# Editing a minibinder against a Bacillota metallo-beta-lactamase domain

The surface covered by this binder was a patchwork of loops and strands, with greasy side chains, exposed backbone and scattered charges. It belonged to a metallo-beta-lactamase domain-containing protein from Bacillota, and the 66-residue binder laid two helices across it. All structures and effects on binding described here were computed, not measured.

Target sequence: MAPFFYKDNMNIREINGFTIQQTAKDVWAIDEFGIDIMYLIIGTEKALLLDTGIGIGDIRAVVRELTEKPLIVVNSHHHYDHVGGNGHFDKVLAHKNALPVIREQNRAEYRKEFFLQQEARPEYSYKASLRAYMEETAEYELEGIEEGEIFDLGGRKLETVFTPGHTKDCICLLDRDDRFLFSGDTIVSTPTLMLDVFSDTMGVYLESLKKLQSLKEHYELIFPGHYIRPIGGRYIEDMIQCIQRLLEDPMSGEKDACGMTRSQVYFFQYGLASVLYTLDRAKR

Starting design: MRRRERRELLLTLIFNFVRYAKKLLEMIENTPDPEKRKRYERLFRNLIRHFEYTVEEILEQFREER

Edits always refer to the binder. Each mutant was made from, and compared with, the working design, meaning the best one so far.

## R7I and Y40A

Together, R7I and Y40A were predicted to be harmless, with no gain either, and were not kept. Position 7, on the first helix, made no steady contact as arginine or isoleucine. On the second helix, alanine gave up only the tyrosine's glancing touch on target A120 and P122.

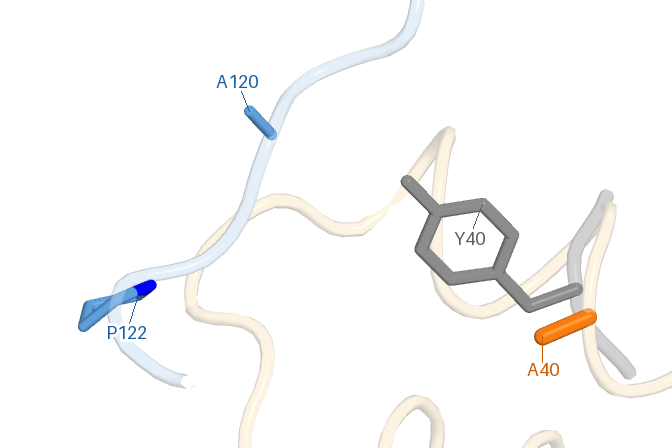
Y40A near target A120 and P122, with the old side chain in gray, the new one in orange and target residues in blue. Throughout, dashed lines are the polar contacts of just the one model drawn; the discussion ignores those that don't recur across predictions.

## N16S

The N16S mutant ranked higher and became the working design. Asparagine had rested against target R229. Serine kept that contact, added target I228 and hydrogen-bonded to the R229 backbone. Nearby, binder T12 reached target R229 and P230, and binder F15 reached target T19. The shorter side chain probably let the first helix settle closer to this loop.

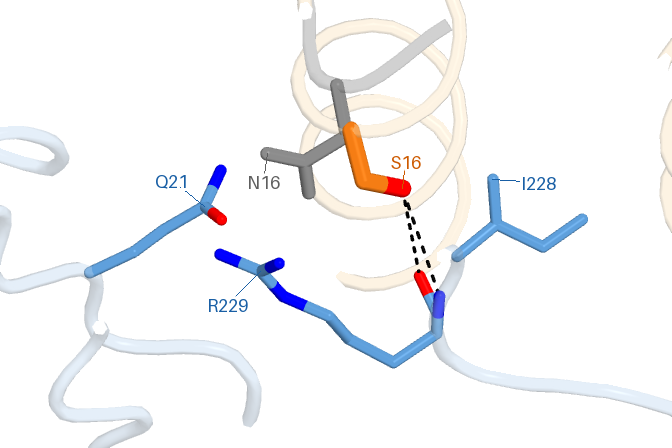
N16S with target Q21, I228 and R229.

## L13M and R39K

Combining L13M with R39K was predicted to be very harmful. Methionine lay on target P230, whereas leucine had lain on I228. Lysine preserved the salt bridge to target D256 and bonded to the A257 backbone, but lost arginine's packing. The new contacts of binder T12 and F15 also vanished, suggesting a disturbed first helix, though neither edit could be blamed alone.

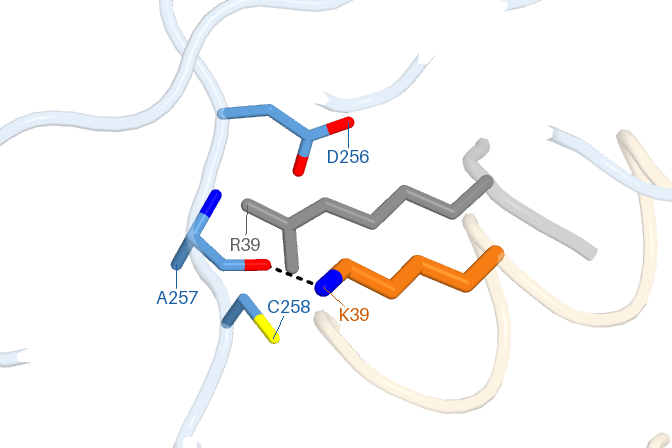
R39K with target D256, A257 and C258.

## L43M and L47R

The mutant carrying L43M and L47R was inferior by the score. Position 43 traded packing on target P191 for a faint touch on E123. Position 47 exchanged target Y227 for T190 while keeping I228. A charged arginine may have suited this greasy patch poorly, but the lost proline contact could also have mattered.

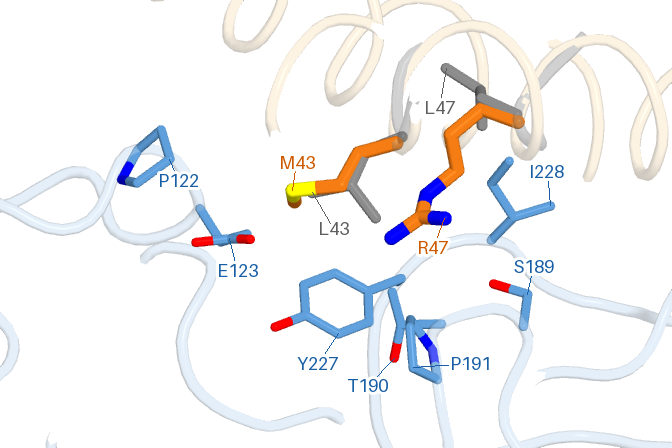
L47R and L43M with target P122, E123, T190, P191, Y227 and I228.

## F15Y and S16Y

With F15Y and S16Y, the design was expected to be a much weaker binder. The ring at 15 moved from target T19 and Q21 toward Y6 and M10, retaining I12. Tyrosine 16 hydrogen-bonded to target Q21 and R229 but lost serine's backbone bond and I228 contact. Binder T12 left target T23, R229 and P230, as though added bulk had propped the helix away.

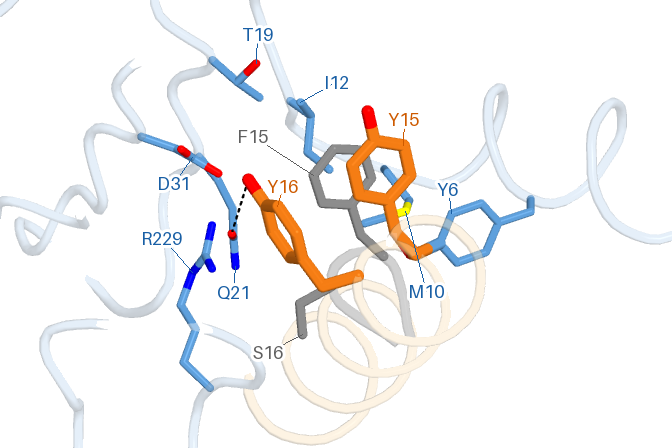
F15Y and S16Y with target Y6, M10, I12, T19, Q21 and R229.

## S16Q and T54V

S16Q with T54V ranked far lower. Glutamine still bonded to the target R229 backbone but no longer touched I228, so that bond alone was apparently not enough. On the second helix, valine 54 held target I231 and released P230.

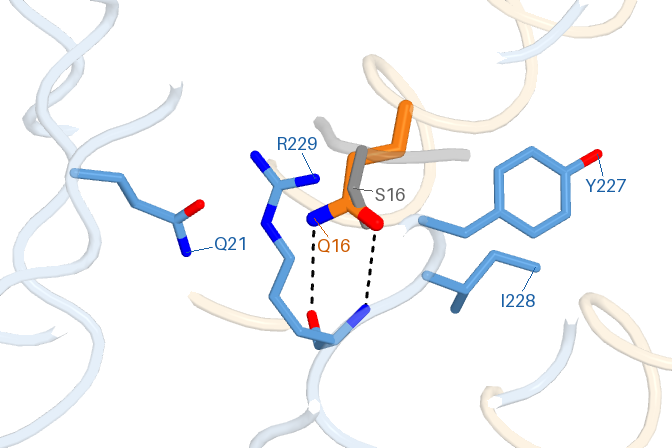
S16Q with target Q21, Y227, I228 and R229.

## S16V and Y20F

A large drop in predicted binding followed S16V and Y20F. Valine, branched and without a hydroxyl, touched target R229 but lost the backbone bond and I228. Phenylalanine 20 sat on target Y227 as tyrosine had. The contacts pointed toward position 16, although the pairing left the cause open.

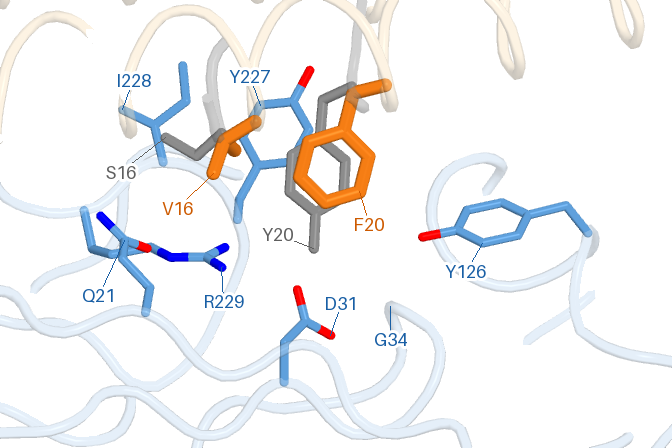
Y20F and S16V with target D31, G34, Y227, I228 and R229.

## F15Y

On its own, F15Y ranked about level and was not adopted. Either ring covered target I12, T19 and Q21. This implicated S16Y in the earlier loss when the two were combined.

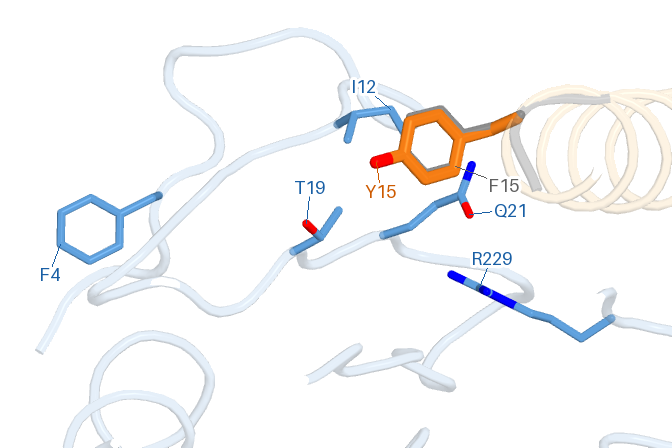
F15Y with target I12, T19 and Q21.

## S16L and E65A

The pair S16L and E65A was predicted to be harmful. Leucine kept only the packing on target R229, and the binder shifted on the surface. Position 65, in the tail, had no steady contact before or after, making crowding at 16 the likelier explanation.

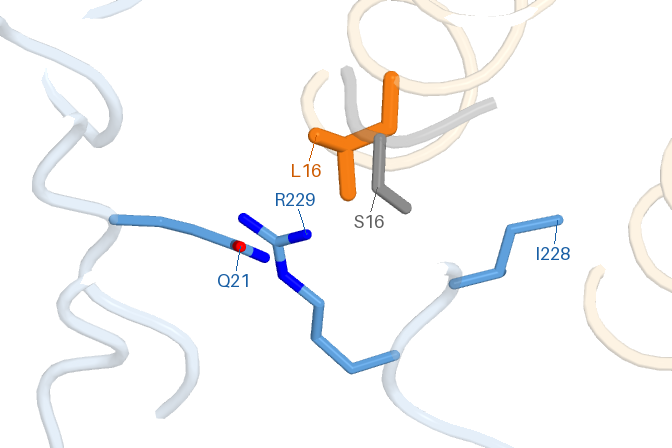
S16L with target Q21, I228 and R229.

## L11Y and H50F

L11Y and H50F left the score essentially unchanged. Tyrosine 11 rested on target M10, where leucine had merely grazed Q21. Phenylalanine 50 gave up histidine's bond to the target L272 backbone but added I228 and I231 to its packing on S189, Y235 and L272. The trade may have evened out, and the serine-only design stayed in place.

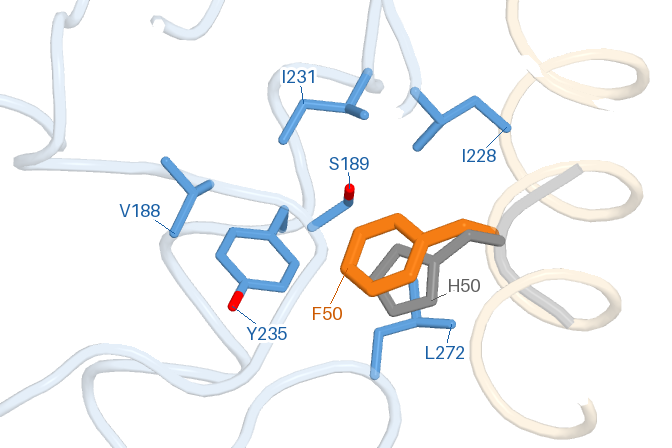
H50F with target S189, I228, I231, Y235 and L272.

## T12V and Q61S

The T12V and Q61S mutant was superior by the score and became the working design. Valine, shaped like threonine but nonpolar, stayed on target Q21, T23 and R229 while losing P230. Serine 61 largely withdrew from target E220, and binder N46 gained a bond to the target S189 backbone. Burying a methyl group in place of a hydroxyl may have helped, but neither edit was tested alone.

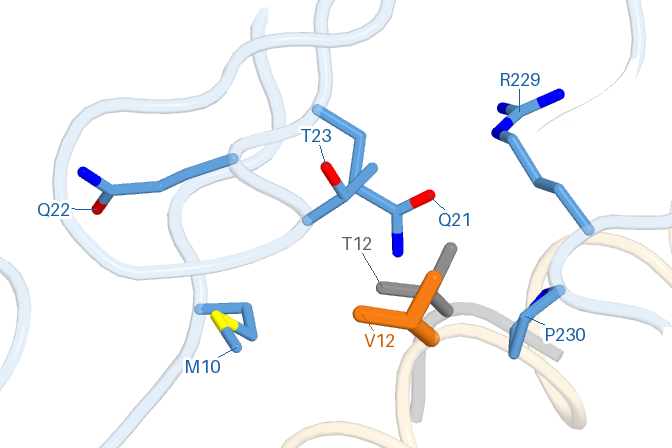
T12V with target Q21, T23, R229 and P230.

## E8L and F15Y

Adding E8L and F15Y was predicted to be harmless but no improvement. Leucine 8 reached target Q22, T23 and A24, where glutamate had made no steady contact, and tyrosine 15 added target M10. Elsewhere, binder H50 lost a bond to the target S189 backbone and binder E57 left target G232, perhaps offsetting the extra packing.

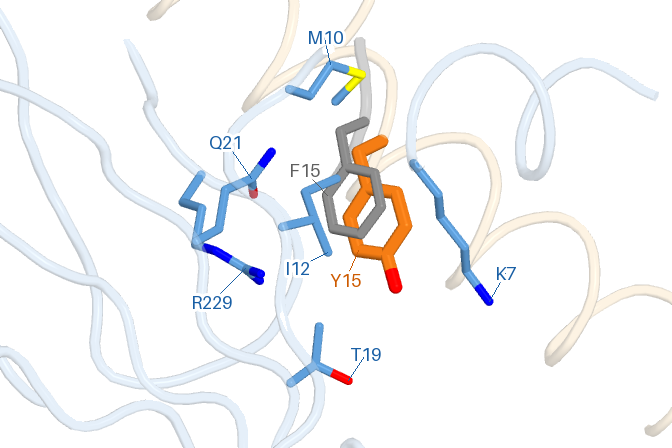
F15Y with target M10, I12, T19 and Q21.

## R2Y and E57L

R2Y with E57L was expected to give a weaker binder. Tyrosine 2 made no steady contact, forfeiting arginine's salt bridge to target E220, though also removing a like charge near target R179. Position 57 moved from target G232 to L221. Binder Y20 and N46 lost hydrogen bonds too, so the cost could not be pinned on one site.

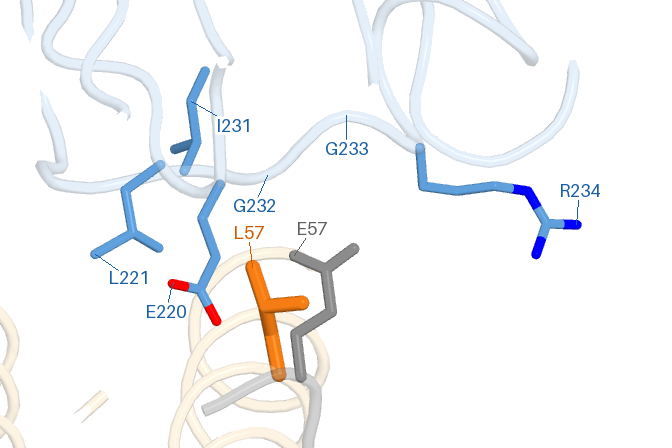
E57L with target E220, L221 and G232.

## L9H and L47V

The ranking barely moved with L9H and L47V, which were left behind. Histidine 9 kept leucine's contact with target L221, added A24 and F180, and bonded to the T23 backbone. Valine 47 held target I228 and added Y227. These extra contacts brought no evident benefit.

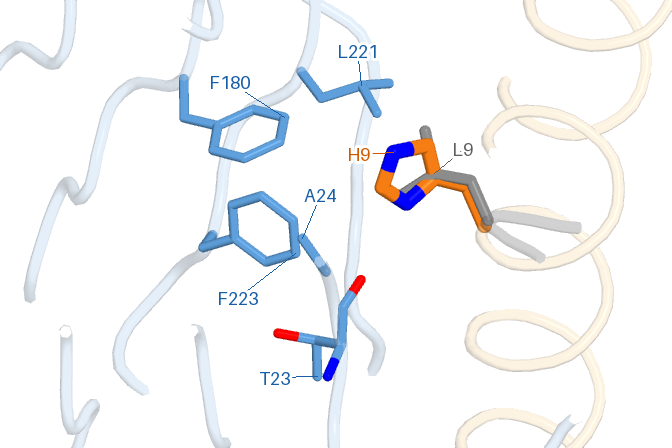
L9H with target T23, A24, F180 and L221.

## F15Y

Tried alone on the working design with V12 and S61, F15Y was again predicted to be neutral. The ring added target M10 to I12, T19 and Q21, with no changes elsewhere. Phenylalanine stayed.

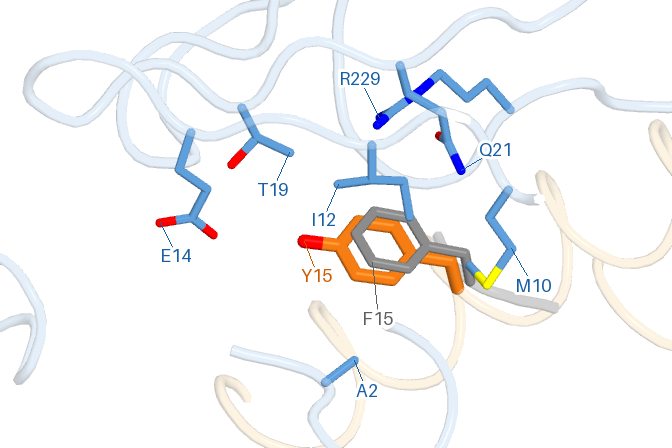
F15Y with target M10, I12, T19 and Q21.

## L9Y and E57Y

The mutant with L9Y and E57Y ranked higher and became the working design. Tyrosine 9 extended the packing from target L221 to F180. Tyrosine 57 kept target G232, lay against E220 and hydrogen-bonded to its backbone. A neutral ring with a hydroxyl plausibly suited this acidic neighborhood better than glutamate, though the credit belonged to the pair.

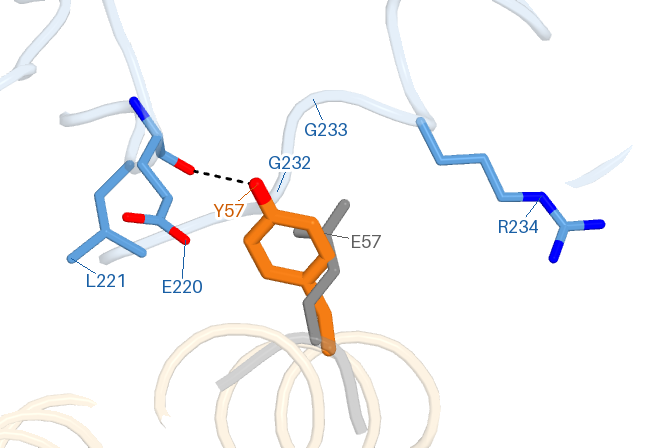
E57Y with target E220, L221 and G232.

## The final design

That mutant was the best overall. It carried L9Y, T12V, N16S, E57Y and Q61S, ranked far above the start and had a confidently predicted interface.

Final sequence: MRRRERREYLLVLIFSFVRYAKKLLEMIENTPDPEKRKRYERLFRNLIRHFEYTVEYILESFREER

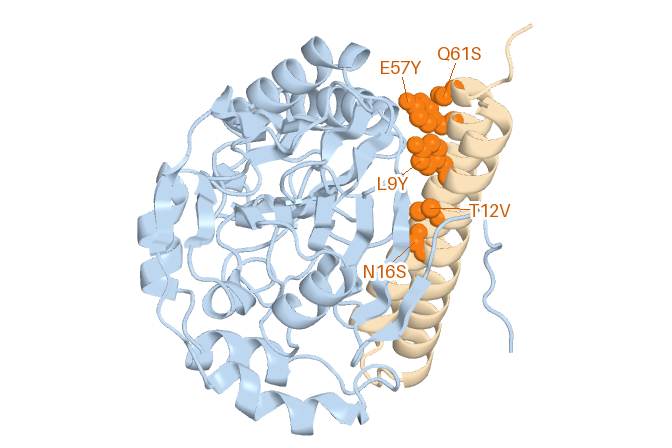
The final complex, with the target in pale blue, the binder in pale orange and side chains that differ from the start as orange spheres.

## What this target wants

The predictions favored a close fit to the target's Y227–P230 loop, with serine at binder position 16 bonding to the R229 backbone. Around it, binder L13 and L47 supplied nonpolar packing on target I228, and binder Y20 covered target Y227. Position 15 accepted either phenylalanine or tyrosine, and position 50 appeared to tolerate histidine or phenylalanine.

Valine at 12 and tyrosines at 9 and 57 were also favored, each as part of a pair of edits. Binder Y53 lay on target G232, R234 and L272. Modelled salt bridges joined binder R19 to target D31, and binder R39 and R42 to target D256.

Above all, the predictions argued against larger or branched side chains at 16, since every mutant replacing that serine ranked lower. They also disfavored L13M with R39K, L43M with L47R, and R2Y with E57L. Extra contacts alone were no guarantee of stronger predicted binding.